The target is a metal-dependent phosphohydrolase from Actinomycetes.

Target sequence: MEDQWNRAVRVLGGVPTDAAADLTQRYGEPHRAYHNAFHVAAVLREAWEIADVSAEDWALLTLAICAHDVVYDARPGDDERASAAWAREKLTEAGLAERHVAKVSELVLATLGHQSDDPLAHILLDADLSILGADPVVYDGYAVAVRAEYSAVPDDLWRQGRSKVLRGLLDRADLFHTPQAVARWDAPARENLRRELSTLRDNAPKL

Starting minibinder: NLFLKTMLIILRKFLEVLKDPEKYSKKSRDGARREMLDYYNVFKENEEYFSKAYAKDPKDYKELVKIFKEFEELEK

Predicted structure:
């Protein structure tokens, strides 16, 4: 992660700062059971497998992927905005041109609603959700990790909130944006989401 | 440490899958292997950081190292 961040900064004409060390510190925080350094590594790998982009665009994607969960307190909306602000500050300090700083910030912000008209954002968004289309054993590990990040939430409230999120994802026609991601992940993701949703309904207490 | 305990649950399951081709399909074993490699590579690249970060949980850290050692043996 640090080496990939620093290489991307150099490709975009900047000078590496202490931002890479801050990334390592943040993604190692003890509350991050899923949104940690292992998640970032997986998103970088999956993005590389579906990307067909220039070296400059890959550098922009690398920075956005590394930064997209750099602030994570399980507060949707606030986390994404703070992560985008962190990226803007650190990349400005590194001396990147404003158009590149703005682009990375916009890519990070796109993770808030998982919607964008930007083709680069589509690669990031698809790679970020690629875990949904994983083999069931891998998906189940992800589900355990996300539950652990919300361990303060009682089981019945967790089941209600998680079911709402899963139904929301299943209701999207455009869960994945790129043809490569759709071919790879859309059907397996919907199977996994339905399976988890069914498990949550079967374990729900009566009214 | 919630991070470490959660990771041990996940990685123990991946080892179970990798060790039992009669119960788990090649597709499931390939998926578990790919994910285990991500964990393994991140761990090896940052081993000094993790040894310090988990110093308060020496029993669980020893188990983590054991899991990755078992994985290395399976990859031979």
């Amino acid at each position: 992660m640090e080496d990939q961040w620093n290489r991307a900064v150099r490709v975009l004409g900047g000078v590496p700062t202490d931002a890479a060390a801050d990334l390592t510190q943040r993604y190692g925080e003890p509350h991050r059971a899923y949104h940690n350094a292992f998640h970032v590594a997986a998103v970088l790998r999956e993005a590389w497998e579906i990307a067909d982009v220039s070296a400059e665009d890959w550098a922009l994607l690398t920075l956005a992927i590394c930064a997209h969960d750099v602030v994570y307190d399980a507060r949707p909306g606030d986390d994404e905005r703070a992560s985008a602000a962190w990226a803007r500050e650190k990349l400005t300090e590194a001396g990147l041109a404003e158009r590149h700083v703005a682009k990375v910030s916009e890519l990070v912000l796109a993770t808030l609603g998982h919607q964008s008209d930007d083709p680069l954002a589509h690669i990031l968004l698809d790679a970020d959700l690629s875990i949904l289309g994983a083999d069931p054993v891998v998906y189940d590990g992800y589900a355990v990790a996300v539950r652990a990040e919300y361990s303060a939430v009682p089981d019945d409230l967790w089941r209600q909130g998680r079911s709402k999120v899963l139904r929301g994802l299943l209701d999207r026609a455009d869960l994945f944006h790129t043809p490569q991601a759709v071919a790879r992940w859309d059907a397996p993701a919907r199977e996994n989401l339905r399976r988890e949703l069914s498990t949550l309904r079967d374990n729900a207490p009566k009214l | 440490n919630l991070f470490l305990k959660t990771m041990l649950i996940i990685l123990r399951k991946f080892l179970e899958v990798l060790k039992d081709p009669e119960k788990y399909s090649k597709k499931s074993r390939d998926g578990a292997r790919r994910e285990m490699l991500d964990y393994y590579n991140v761990f090896k690249e940052n081993e000094e950081y993790f040894s310090k970060a988990y110093a308060k949980d020496p029993k669980d850290y020893k188990e983590l190292v054991k899991i990755f050692k078992e994985f290395e043996e399976l990859e031979k």

All structures and binding outcomes here are computed predictions, and none comes from an assay.

The first candidate is M7F/K27N. Binder M7, in helix 1, rests against target F38, while binder K27, in helix 2, only grazes target D135. Honestly, the M7F/K27N mutant looks like a big step backward in predicted binding. It has no reliable pose, so there are no new contacts to inspect. A rigid ring may not fit where flexible methionine does, but the two swaps can't be judged separately. The start remains the working design.

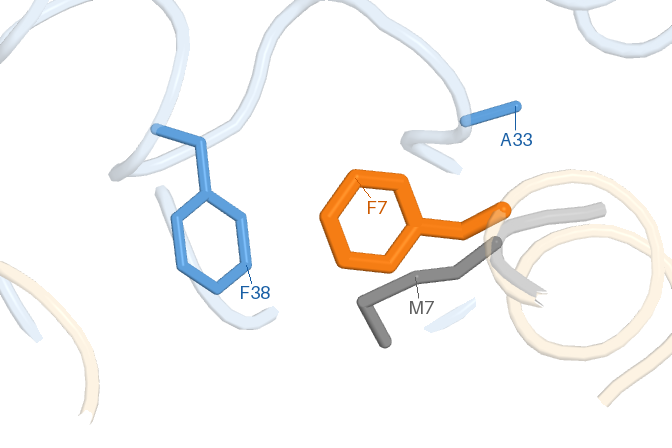
M7F near target A33 and F38, with the old side chain in gray, the new one in orange and target residues in blue. Only one of the repeated predictions is pictured each time, with dashes for its possible hydrogen bonds; a bond that most other predictions lack is treated as absent in the text.

Y39W changes a helix 2 tyrosine that also leans on target F38. With Y39W, the binder is predicted to hold the target far less firmly, and no convincing placement emerges. Since this is a single swap, the loss belongs to position 39. Tryptophan keeps the aromatic character, but its double ring is probably too large or the wrong shape for this spot. Y39 stays.

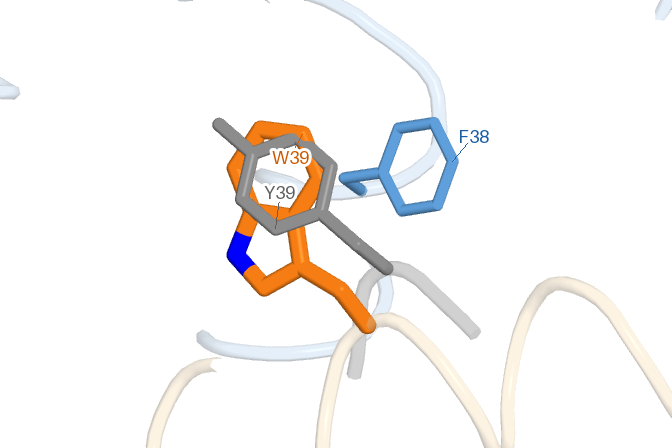
Y39W beside target F38.

T6Y/A32W enlarges a residue on each of the first two helices. Binder T6 sits against target A33, A145 and A148, and binder A32 just brushes target V138. Predicted binding after T6Y/A32W is much weaker, and the pair is dropped. The pose is too uncertain to read. Crowding is a reasonable guess, since small alanines let a helix approach closely and leave little room for a ring, though either swap could be responsible.

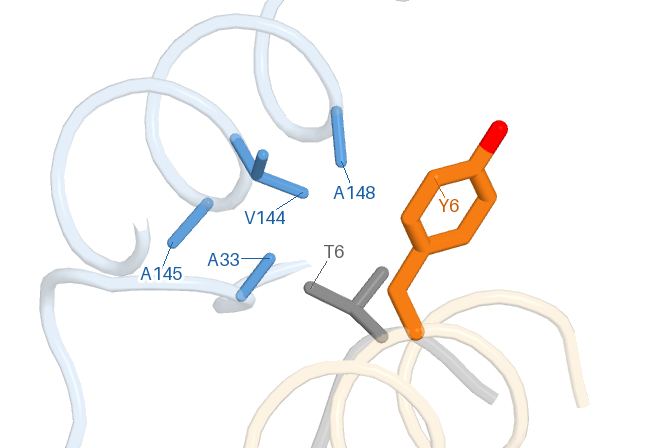
T6Y laid onto the earlier design's pose, with target A33, V144, A145 and A148.

Next is S28T/A32V, both in helix 2. Binder S28 hydrogen-bonds to target D135, and binder A32 has only its glancing contact with target V138. The computed verdict on S28T/A32V is greatly improved binding. T28 keeps the hydrogen bond and also packs against D135, while V32 reaches target V137. These small, branched additions plausibly fill gaps without pushing the helix away, though their separate shares are unknown. Both enter the working design.

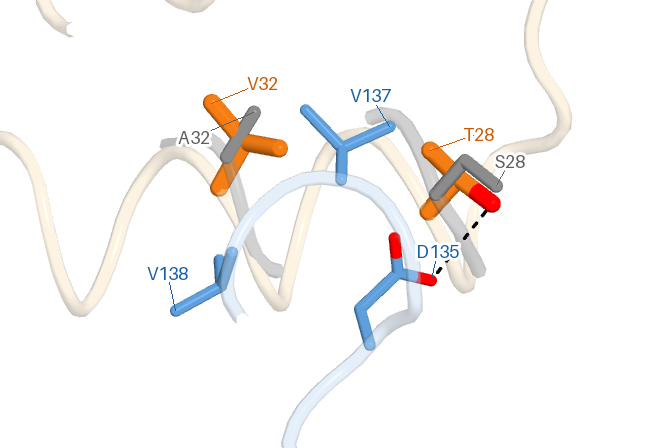
S28T and A32V with target D135, V137 and V138.

E35A/Y49F also lies in helix 2. In the working design, binder E35 touches target V138 and forms a salt bridge with target R45, while binder Y49 lies against target G28. Provided E35A/Y49F is present, the binder's hold on the target is expected to tighten. A35 gives up the salt bridge but still meets V138, and F49 spreads across target T24, Q25 and G28. Broader ring packing may help, as may removing a charge from beside a valine. Both swaps are carried forward.

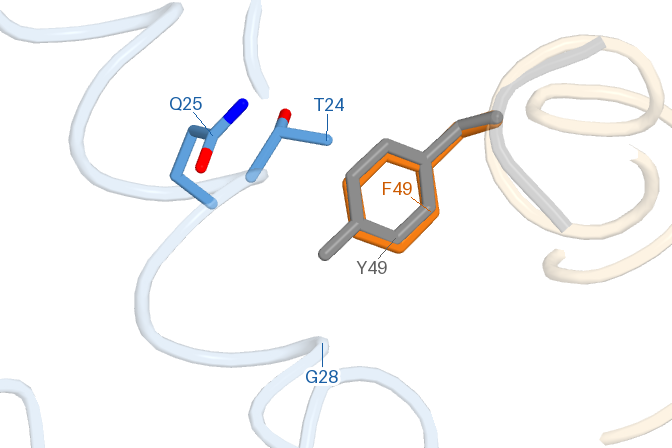
Y49F with target T24, Q25 and G28.

In L2F/E45D, binder L2 starts out against target A148, and binder E45, in helix 2, hardly reaches target M1. The modelled interaction of this variant keeps about the strength of the working design. F2 adds target S151 to the A148 contact, D45 has no lasting partner, and binder T6 loses its packing on target A33 and A145. The gain and losses along helix 1 may cancel. Neither swap is kept.

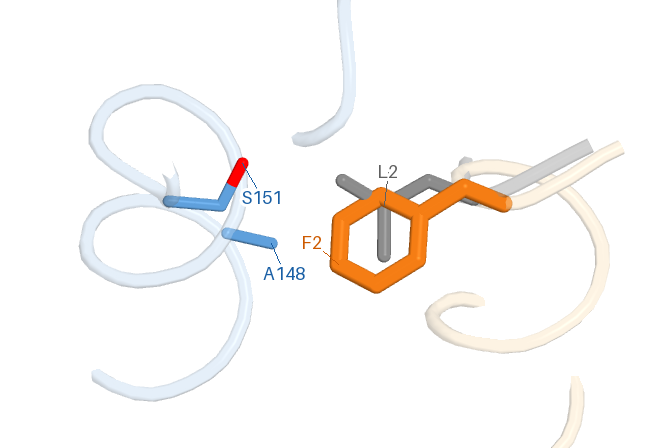
L2F with target A148 and S151.

F3Q replaces a ring near the start of helix 1 that currently touches target loop residues P30 and R32. Honestly, the F3Q mutant looks like an improvement in the prediction. Q3 hydrogen-bonds to the backbone of target Y27, E29 and R32 and nestles against G28, P30 and R32. The backbones of binder L2 and Q3 both bond to that of target P30, and L2 picks up target H31. Removing the ring probably lets this end of the helix settle against the loop, whose exposed backbone suits an amide. Q3 joins the working design.

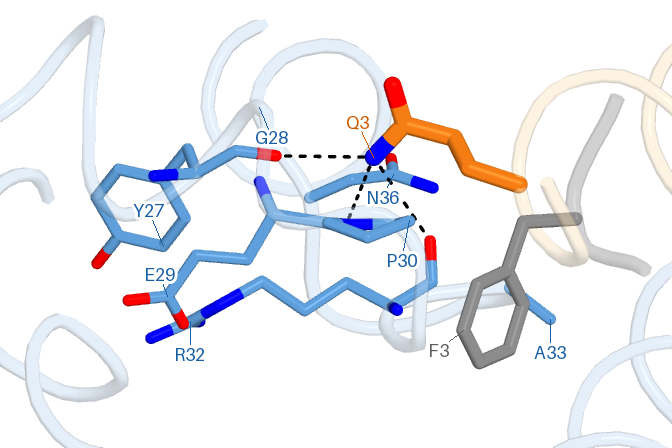
F3Q among target Y27, G28, E29, P30 and R32.

G31H puts a side chain on a helix 2 glycine that only skims target V138. With G31H, the binder is predicted to hold the target about as firmly. The histidine lies against target D135, but binder R34 loses its salt bridge to target E49. That may amount to an even trade, and the glycine stays.

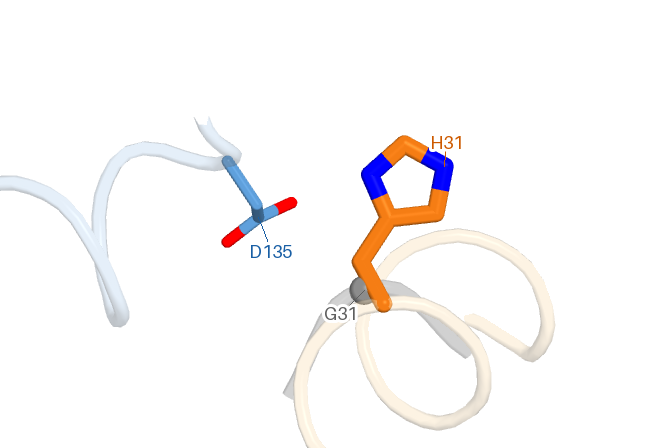
G31H beside target D135.

L2I/Q3F changes both residues that bond to the backbone of target P30. Binder L2 also touches target H31, A33 and A148, and Q3 has its side-chain bonds to the target backbone. Computed binding after L2I/Q3F is weaker. I2 retains only A148, F3 rests on target P30, N36 and F38, and the hydrogen bonds at both positions disappear. This fits the idea that a ring at position 3 obstructs close approach, although isoleucine's branching could contribute. The working design keeps L2 and Q3.

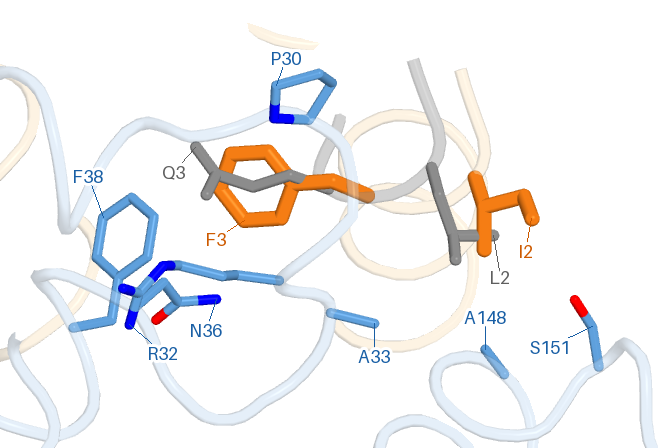
L2I and Q3F with target P30, R32, A33, N36, F38 and A148.

M7L alters the helix 1 methionine that contacts target F38. The predicted verdict on M7L is essentially unchanged binding. Leucine meets the same ring, and binder D38 gains some packing against target R45. An aliphatic side chain of similar size seems able to do methionine's job, but with no clear advantage, M7 remains.

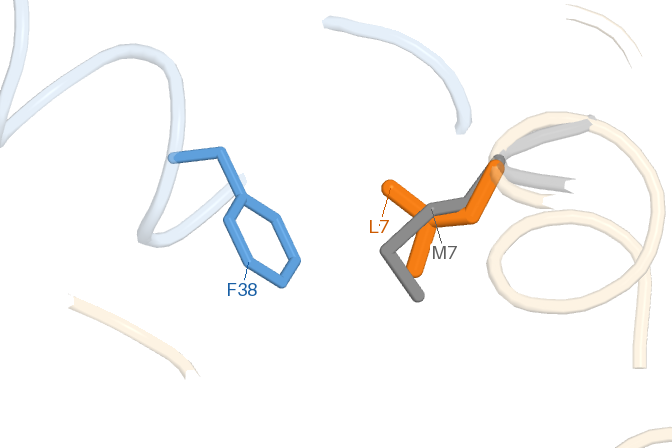
M7L beside target F38.

Q3F/D38K pairs a change at the loop-binding glutamine with a charge reversal in helix 2, where binder D38 touches target A42 and forms a salt bridge with target R45. With both swaps present, the binder's hold is expected to loosen sharply. The pose shifts: F3 sits on target N36 and F38, K38 makes only faint contacts, and binder M7 and T28 lose their packing on target F38 and hydrogen bond to target D135, respectively. Repulsion between lysine and R45 may compound the cost of Q3F. Neither is adopted.

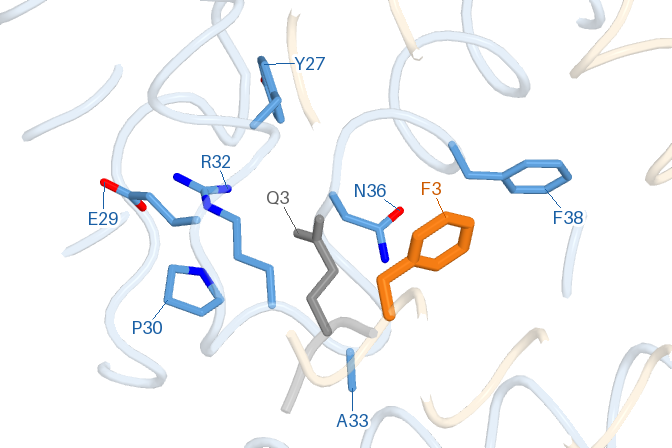
Q3F with target Y27, E29, P30, R32, N36 and F38.

R34K keeps a positive charge in helix 2. Binder R34 bridges to target E46 and E49, lies along target R45, and is close to the like charges of both R45 and target R184. The modelled interaction of the R34K variant roughly matches the working design in strength. Lysine keeps all of this except the E49 bridge, suggesting that bridge adds little in such a mixed-charge patch. R34 is retained.

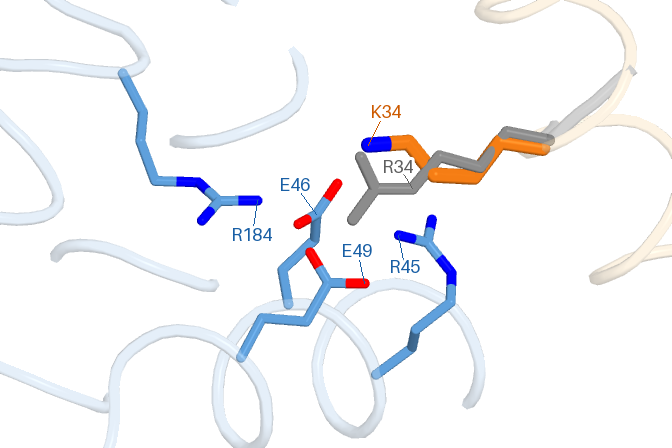
R34K among target R45, E46, E49 and R184.

Y39L/V42L changes two helix 2 residues that press on target F38, with binder V42 also meeting target A37. Honestly, this mutant looks like a major step backward in predicted binding. L39 scarcely reaches F38, and L42 lands on target A41, A42 and R45 as the binder shifts. New contacts appear, including a salt bridge from binder R34 to target D135, but binder Q3 and T28 lose hydrogen bonds to target R32 and D135, and binder V17 leaves target V137. Reshaping the surface around F38 apparently unsettles the wider interface. The pair is discarded.

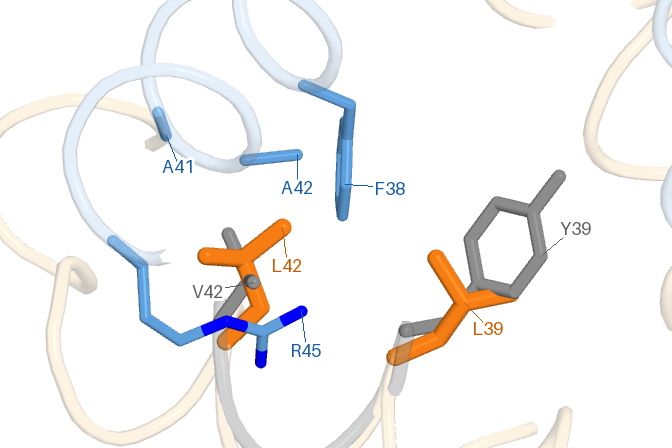
Y39L and V42L with target F38, A41, A42 and R45, the old binder laid onto the new pose.

Q3S shortens the side chain that bonds to the backbone of target Y27, E29 and R32. With Q3S, the modelled binder holds the target about as firmly as before. Serine keeps the bond to R32 and the backbone pairing with target P30. Glutamine's additional bonds therefore seem dispensable as long as the main chain can sit close to the loop. Q3 stays in the working design.

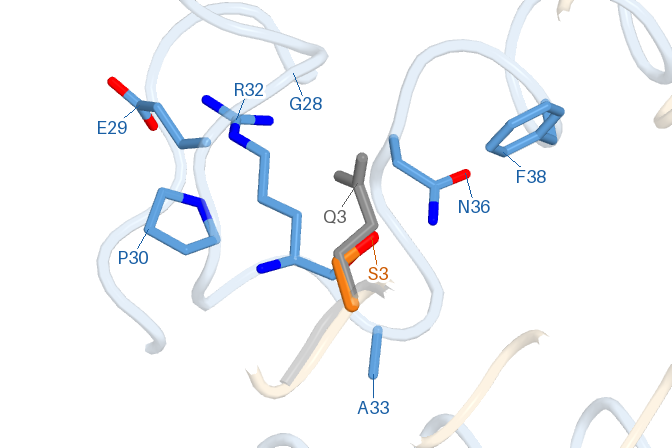
Q3S with target G28, E29, P30 and R32.

Q3L/D38G removes two polar groups, the amide that bonds to the target loop and the carboxylate paired with target R45. Predicted binding after Q3L/D38G is about the same. L3 packs against target G28, P30, R32 and N36 and preserves the backbone bond to P30. G38 is almost out of contact, while binder R34 gains a backbone hydrogen bond with R45 and loses its bridge to target E49. Neither polar group appears essential, though one swap could be masking the other's cost. The pair is not carried forward.

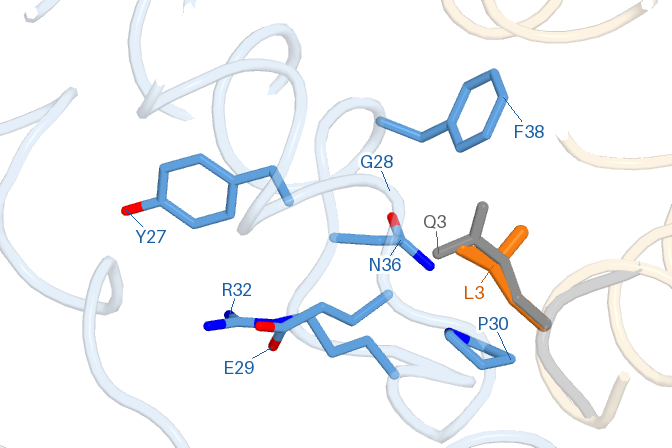
Q3L with target G28, P30, R32 and N36.

F49H changes the helix 2 ring that covers target T24, Q25 and G28. The computed verdict on F49H is binding that is more or less unchanged. Histidine touches only T24, and binder Q3 and V42 lose contact with target G28 and A37, respectively. The thinner contacts don't explain the even result. F49 is kept.

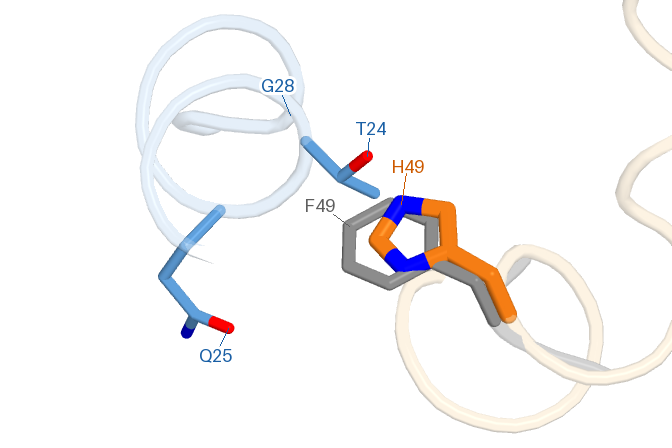
F49H with target T24, Q25 and G28.

K66S sits in helix 3, where the binder's lysine has no consistent contact with the target. With K66S present, the binder's grip is expected to stay about level. Serine finds no partner either, presumably because the position lies away from the interface, and the swap is left out.

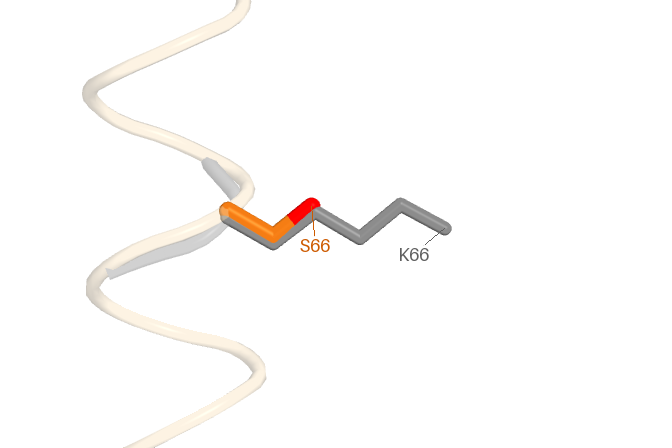
K66S, with no target residue near enough to draw.

The best design overall is the start plus F3Q/S28T/A32V/E35A/Y49F. It has a confidently modelled interface and is predicted to bind far better than the start.

Final sequence: NLQLKTMLIILRKFLEVLKDPEKYSKKTRDGVRRAMLDYYNVFKENEEFFSKAYAKDPKDYKELVKIFKEFEELEK

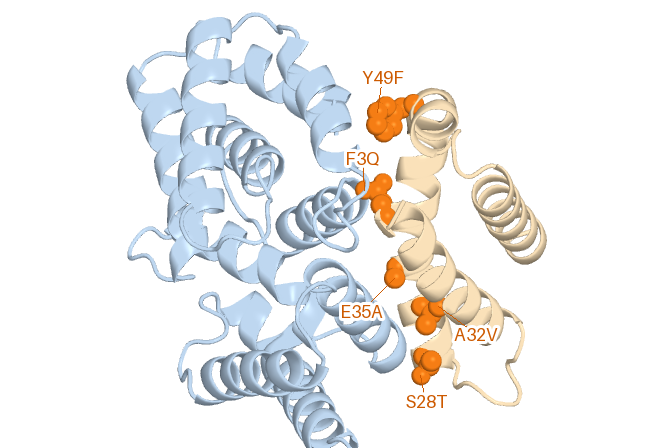
The whole final complex, with the target in pale blue, the binder in pale orange and side chains that differ from the start as orange spheres.

The predictions favor a closely fitted hydrophobic cluster around target F38, supplied by binder M7, Y39, V42 and F50. Leucine is tolerated at 7, but Y39W is very costly, as are the pairs containing M7F or Y39L/V42L. At binder position 3, they favor a side chain that permits backbone pairing with target P30. Glutamine and serine both serve, as does leucine alongside D38G, while phenylalanine is best avoided.

Around target D135, V137 and V138, the favored binder residues are compact: T28 for a hydrogen bond plus packing, and V32 and A35 for nonpolar contact alongside F14 and V17. Binder position 49 takes phenylalanine or histidine, and position 34 takes arginine or lysine opposite target E46. The predictions argue against large rings at binder positions 6 and 32 and a positive charge at 38 facing target R45, though those warnings come from paired swaps. Overall, they favor side chains sized to let both helices sit close to the target, and an extra contact or salt bridge does not necessarily improve on that fit.